Researcher: The target is an acyl-CoA thioesterase from Salinibacterium: MPGTYVVVVPLRWSDVDVNGHVNNARVATLLEEARVSWRSNAVIIDGIDSFGRSPFVASATTNYRRPVEYGSEFVVDVSIRAVGTSSYTMGFVARQSGQVVIDGSTVMVVVDDSGASRPLDQTERDYLERWAATGD

The starting binder is: DDGMTKEEKAEKIFEDNFDEYIDQVERASKRVPRLLEKGIVTLDMALQMFKDIYDNFVYNVREEAKAL

Predicted structure:
Amino acid sequence: MPGTYVVVVPLRWSDVDVNGHVNNARVATLLEEARVSWRSNAVIIDGIDSFGRSPFVASATTNYRRPVEYGSEFVVDVSIRAVGTSSYTMGFVARQSGQVVIDGSTVMVVVDDSGASRPLDQTERDYLERWAATGD
Amino acid sequence: DDGMTKEEKAEKIFEDNFDEYIDQVERASKRVPRLLEKGIVTLDMALQMFKDIYDNFVYNVREEAKAL
């Protein structure tokens, strides 16, 4: 169905710096909340139980396009940009009032019970492809 | 004009999104107890998922209603 998962991530006044903007260091936490929401949806709604185990974050890129303002909803579009053997790249575009404020990506590595990387199975691969990006 | 009044369009926006919200809540409610028992999700994850489902419903209605 959708190629993009949409989640509203609440902002807290304590995230705001002296300039009235959400501190860039706090953006990583907001984006993590969006990633966790996507994964929780995969498990709880879509039945992909193996995504209950937290993957490892191997790398992340964050582009700060506009200041993040307190007082407007911070809405994150999550998609899957690439699927590797043991990894997948989550893309995100965060908007406030229709304007892109943050975009970027995070590379996730799936792990087994011992914490070692493992190959994605076909169910996981098919599921990740459902969220393939429609373009930016 | 697509043959619907503004009021009919508003009703359809709410009804369609509410139907999706209910479907999501029912699916989550059906699965969460077993997922908790098996330790696949935490209580905090499950409760947050219900909040996310509701927040998305509100967001979608608001965004679609802007076109009225």
């Amino acid at each position: 169905m959708p190629g993009t998962y949409v989640v509203v991530v609440p902002l807290r006044w304590s995230d705001v710096d002296v300039n009235g903007h959400v501190n860039n260091a706090r953006v990583a936490t907001l984006l993590e909340e969006a990633r966790v929401s996507w994964r929780s949806n995969a498990v709880i709604i879509d039945g992909i139980d193996s995504f209950g185990r937290s993957p490892f974050v191997a790398s992340a890129t964050t582009n700060y396009r506009r200041p993040v303002e307190y007082g407007s909803e911070f809405v994150v579009d999550v998609s899957i940009r690439a699927v590797g053997t043991s990894s997948y790249t989550m893309g995100f575009v965060a908007r406030q009032s229709g304007q892109v404020v943050i975009d970027g990506s995070t590379v996730m590595v799936v792990v087994d019970d011992s914490g070692a990387s493992r190959p994605l199975d076909q169910t996981e691969r098919d599921y990740l492809e459902r969220w393939a990006a429609t373009g930016d | 004009d697509d043959g619907m009044t503004k009021e009919e369009k508003a009703e359809k926006i709410f009804e369609d999104n509410f139907d999706e919200y209910i479907d999501q809540v029912e699916r989550a409610s059906k699965r969460v107890p077993r997922l908790l028992e098996k330790g696949i999700v935490t209580l905090d994850m499950a409760l947050q998922m219900f909040k996310d489902i509701y927040d998305n419903f509100v967001y979608n209605v608001r965004e679609e209603a802007k076109a009225l």

Modeller: All structures and binding effects here are inferred by computation, not observed.

Researcher: The first mutant pairs R27→Q with A28→V in the binder's first helix. R27 lies against target I45, hydrogen-bonds to its backbone and forms a salt bridge with target D46, while A28 grazes target I44 and I45. Is the pair favourable for binding?

Modeller: It is predicted to be strongly unfavourable, with no reliable bound structure. Glutamine cannot form the salt bridge and valine may crowd the surface, but either swap could be responsible. The starting design remains the reference.

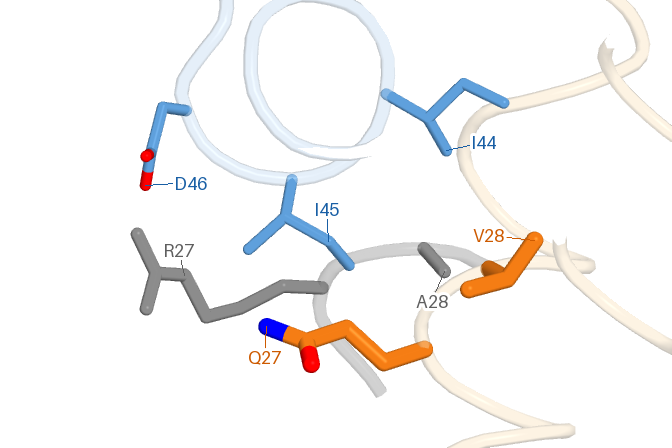
R27→Q and A28→V beside target I44, I45 and D46, with old side chains gray, new ones orange and target residues blue. Only one of the repeated predictions is pictured each time, with dashes for its possible hydrogen bonds; the text follows the consensus of the predictions, so the two can differ.

Researcher: M49, in the second helix, rests against target S40, N41, I44 and I45. How do you rate M49→I?

Modeller: Very harmful, by prediction: the binder finds no convincing placement. Isoleucine branches next to the backbone, so it may not fit where flexible methionine does.

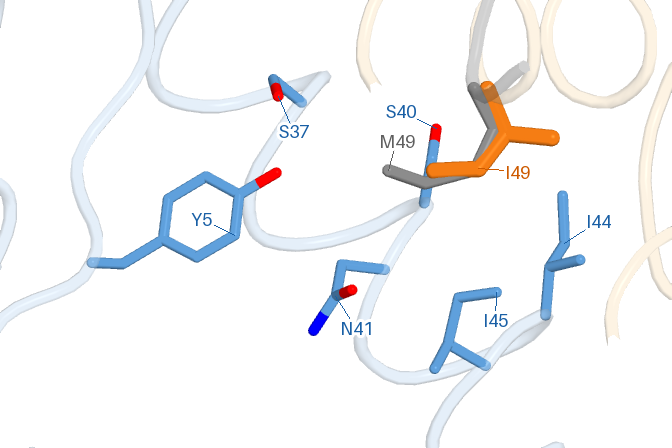
M49→I with target S40, N41, I44 and I45.

Researcher: A46, in the same helix, only brushes target I44. Does binding go down with A46→V?

Modeller: No, it is predicted to go up, and this becomes the reference. Valine still only brushes I44, but binder R31 gains a hydrogen bond to the target's I45 backbone and R34 a salt bridge with target D49, while Y59 loses contact with target V6. The extra bulk may subtly reposition the helices.

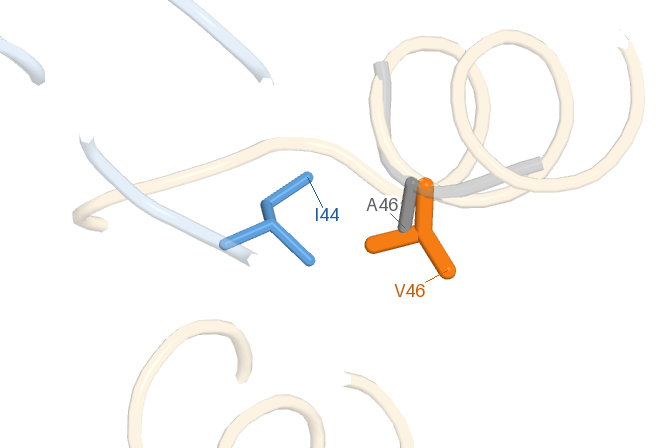
A46→V beside target I44.

Researcher: R62, in the second helix, forms a salt bridge with target E73. Does R62→K raise, lower or preserve binding?

Modeller: It roughly preserves predicted binding, so the reference keeps arginine. Lysine hardly reaches E73, suggesting that this bridge contributes little.

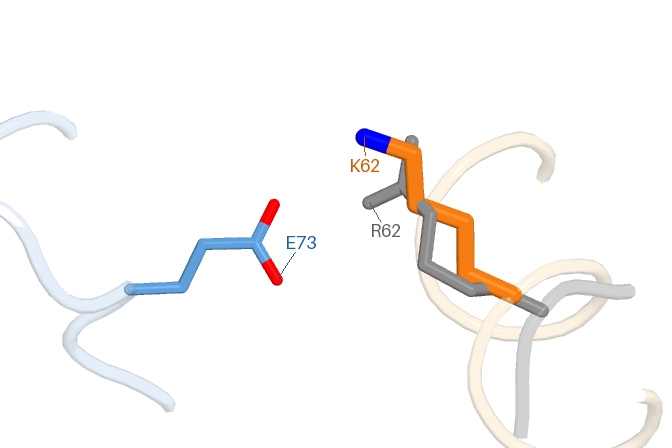
R62→K beside target E73.

Researcher: How would you classify the effect of R27→F, replacing the arginine that pairs with target D46?

Modeller: Predicted binding is greatly decreased, and no dependable complex emerges. As with glutamine, the positive charge is gone, which suggests that pairing with D46 matters.

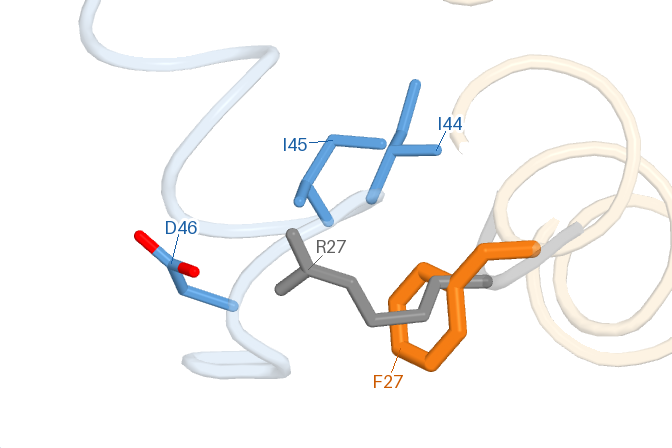
R27→F with target I44, I45 and D46.

Researcher: Loop residue I40 leans on target D49, and M45 in the second helix lightly touches target S40 and I44. Are I40→L and M45→F favourable together?

Modeller: They are computed to be highly unfavourable, leaving the binding position uncertain. Phenylalanine may be too bulky, or leucine may reshape the loop; this mutant cannot separate the two.

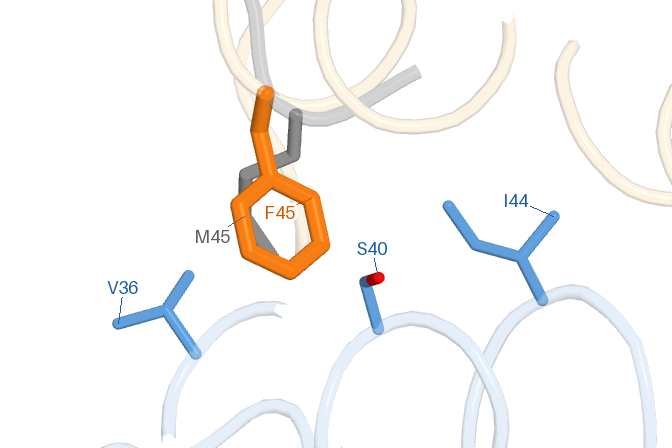
M45→F with target V36, S40 and I44.

Researcher: How do you rate M49→N, at the methionine lying against target S40, N41, I44 and I45?

Modeller: Beneficial, most likely, in the prediction, so it becomes the reference. Asparagine keeps contact with I44 and I45 and hydrogen-bonds to target N41, and binder Y59 regains target V6. Its amide probably suits this partly polar spot and, like methionine, it avoids isoleucine's branch beside the backbone.

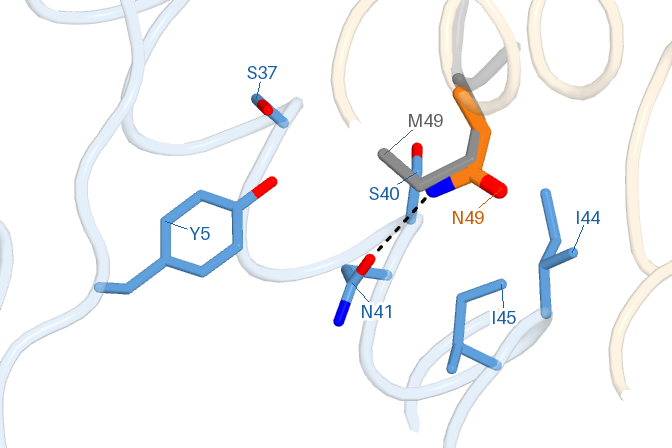
M49→N with target S40, N41, I44 and I45.

Researcher: Loop residue V41 contacts target I44, and N56 in the second helix hydrogen-bonds to the target's V6 backbone. Does binding fall with V41→P and N56→D?

Modeller: Yes, it is predicted to fall sharply, with no trustworthy arrangement of the two chains. Proline may distort the loop, and aspartate cannot donate a hydrogen bond as asparagine can. Either might be the cause.

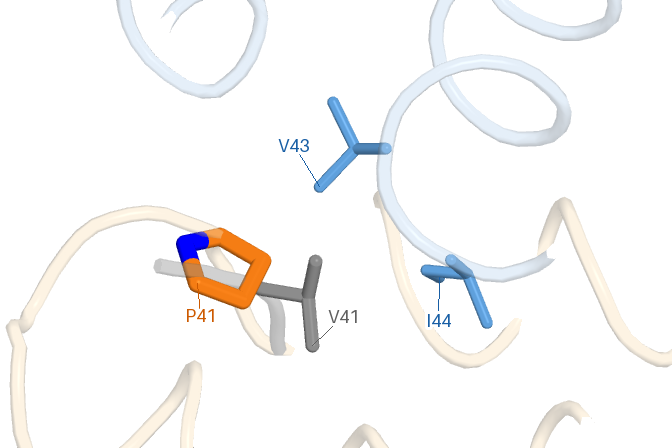
V41→P with target V43 and I44.

Researcher: What about V41→D with D52→H? The valine contacts target I44, and D52, in the second helix, hydrogen-bonds to target S37.

Modeller: The pair lowers predicted binding greatly, and the complex is unresolved. A charge beside hydrophobic I44 could be costly, as could disturbing the bond to S37.

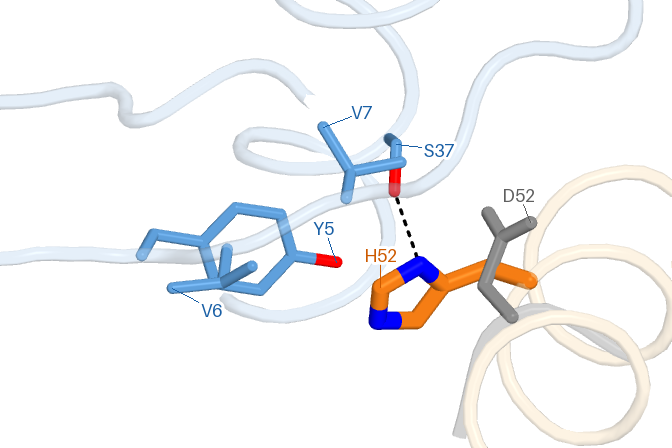
D52→H with target Y5, V6, V7 and S37.

Researcher: M45 makes only glancing contact with target S40 and I44. How do you classify M45→Q?

Modeller: Predicted binding is essentially unchanged, and methionine stays. Glutamine just grazes I44, so a flexible side chain of similar size seems sufficient.

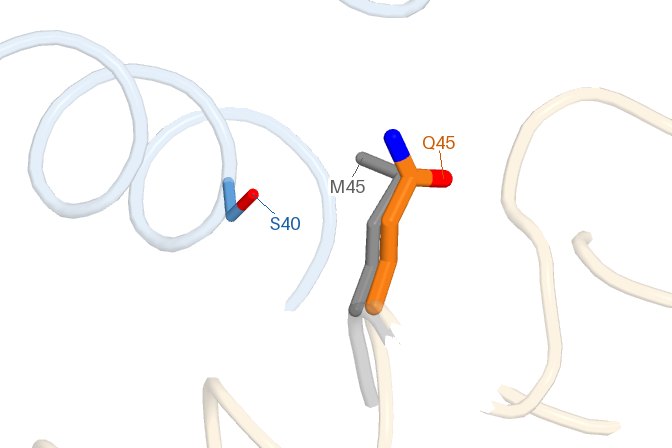
M45→Q beside target S40.

Researcher: N49 hydrogen-bonds to target N41 and touches target I44 and I45, while D52 bonds to target S37. Is N49→I with D52→P favourable?

Modeller: It is predicted to be very unfavourable, yielding no credible complex. Both side-chain hydrogen bonds become impossible, isoleucine has already fared badly here, and proline tends to break helices. Their separate shares are unknown.

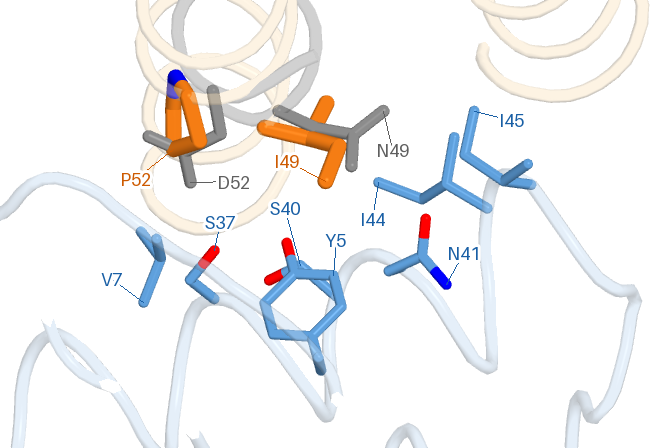
N49→I and D52→P with target S37, N41, I44 and I45.

Researcher: R31, in the first helix, now rests on target G47, and N56 bonds to the target's V6 backbone. How do you rate R31→N with N56→A?

Modeller: Beneficial, according to the prediction, and both swaps enter the reference. N31 hydrogen-bonds to the backbone of target I44 and I45, whereas A56 scarcely touches V6. Binder D55 gains contact with target V8. R27 trades a backbone bond to I45 for packing against it, and sits near the like-charged target R130. The short amide may suit the backbone exposed at the end of the target's helix, though neither swap can take sole credit.

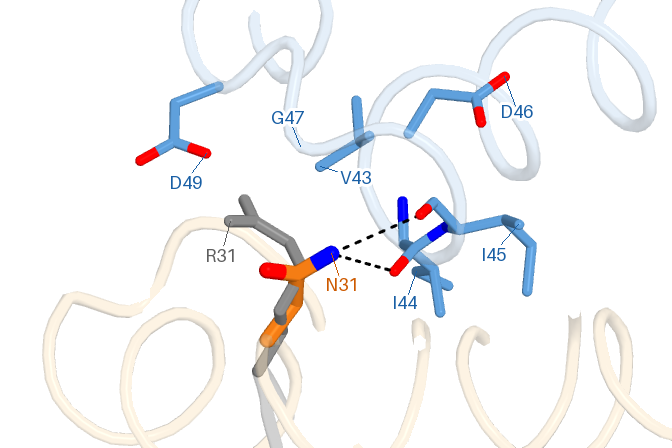
R31→N with target I44, I45 and G47.

Researcher: I40 sits against target D49. Does binding drop with I40→Y?

Modeller: Yes, predicted binding drops, so isoleucine stays. Tyrosine still lies against D49, so the contacts don't explain the loss.

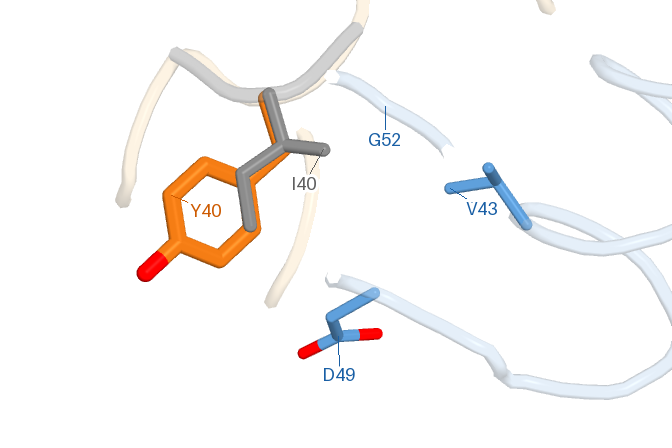
I40→Y with target V43, D49 and G52.

Researcher: R34, in the first helix, has a salt bridge with target D49. Does R34→H raise, lower or preserve binding?

Modeller: It lowers modelled binding, and arginine stays. Histidine hydrogen-bonds to D49 but is mostly uncharged, so it is probably a weaker partner for the carboxylate.

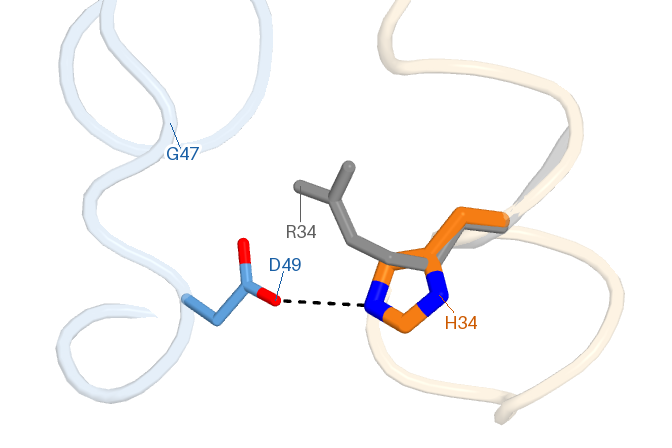
R34→H with target G47 and D49.

Researcher: D55, in the second helix, touches target V8. How do you classify D55→I?

Modeller: Predicted binding is about unchanged, and the reference stands. Isoleucine also contacts V8, but the more hydrophobic pairing brings no evident gain.

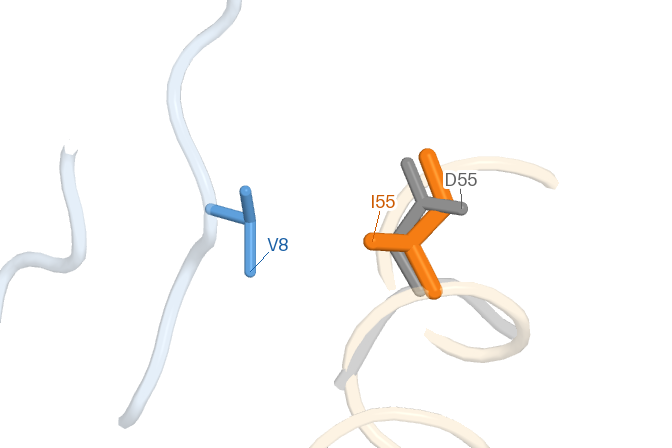
D55→I beside target V8.

Researcher: E20, in the first helix, has no lasting target contact. Is E20→Y favourable or unfavourable?

Modeller: Neither; it looks neutral in the prediction and is not kept. Tyrosine reaches target M1, at a chain end that may be too mobile to offer much grip.

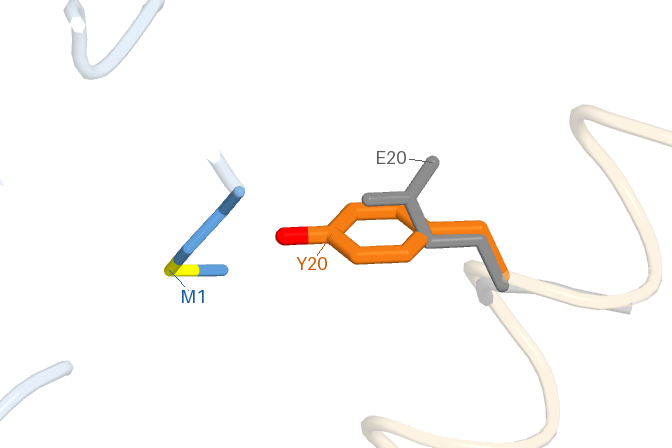
E20→Y beside target M1.

Researcher: V61, in the second helix, also lacks a stable target contact. How do you rate V61→A?

Modeller: Most likely neutral for predicted binding, so valine stays. Alanine makes no stable contact either. Binder R27 is no longer close to target R130, without apparent benefit.

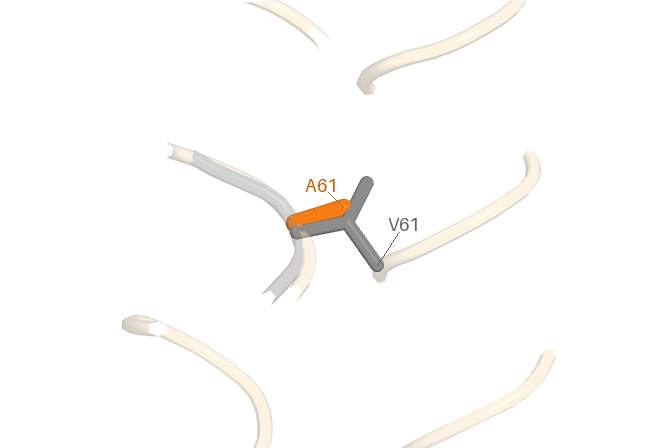
V61→A, with no target residue near enough to draw.

Researcher: S29, in the first helix, has no regular partner on the target. Does binding decline with S29→N?

Modeller: No, it is predicted to stay level, and serine remains. Asparagine finds no partner either, which probably explains the indifference.

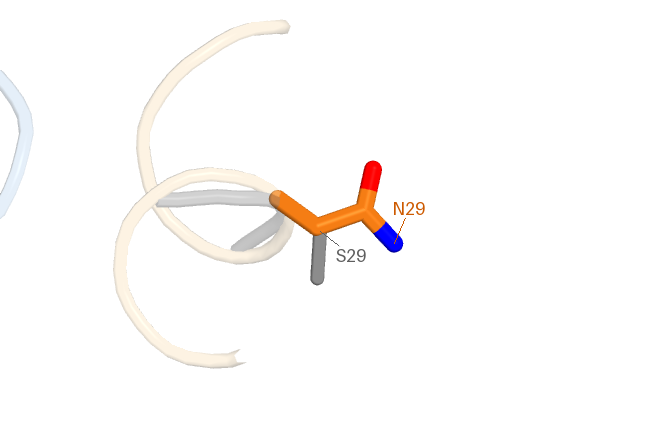
S29→N, with no target residue near enough to draw.

Researcher: K38, in the first helix, makes no persistent target contact. What does K38→E do to binding?

Modeller: It roughly preserves computed binding and is not adopted. Glutamate comes near target D49, but any repulsion seems small, perhaps because water screens it.

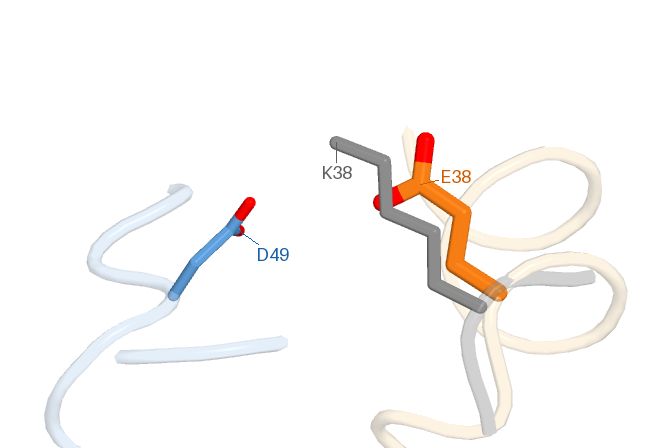
K38→E beside target D49.

Researcher: Which design is best overall?

Modeller: The one carrying A46→V, M49→N, R31→N and N56→A. It is predicted to bind far better than the start, with a confidently modelled interface: DDGMTKEEKAEKIFEDNFDEYIDQVERASKNVPRLLEKGIVTLDMVLQNFKDIYDAFVYNVREEAKAL

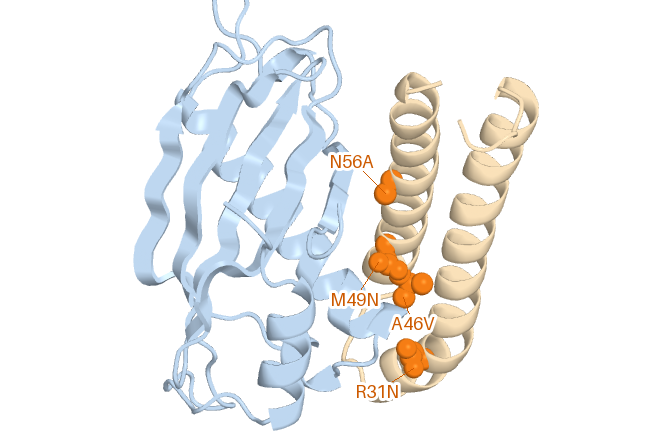
The final complex, with the target pale blue, the binder pale orange and the changed side chains as orange spheres.

Researcher: What does this target want from a binder?

Modeller: The predictions favour a hydrophobic grip on target V43, I44 and I45, bordered by polar partners. Binder L35 and V41 provide nonpolar contact, and valine beats alanine at 46. Asparagine at 49 bonds to target N41, while asparagine at 31, favoured together with alanine at 56, bonds to the target's backbone. Arginines at 27 and 34 suit target D46 and D49. Binder D52 bonds to target S37 and Y59 covers target V6, V8 and V75, though neither is tested alone.

The predictions disfavour losing either of those arginines, isoleucine at binder position 49 and tyrosine at 40. Proline or aspartate at 41, histidine or proline at 52 and phenylalanine at 45 are suspect, but appear only in double mutants. Binder positions 20, 29, 38, 55, 61 and 62 tolerate the swaps tried, with little predicted gain.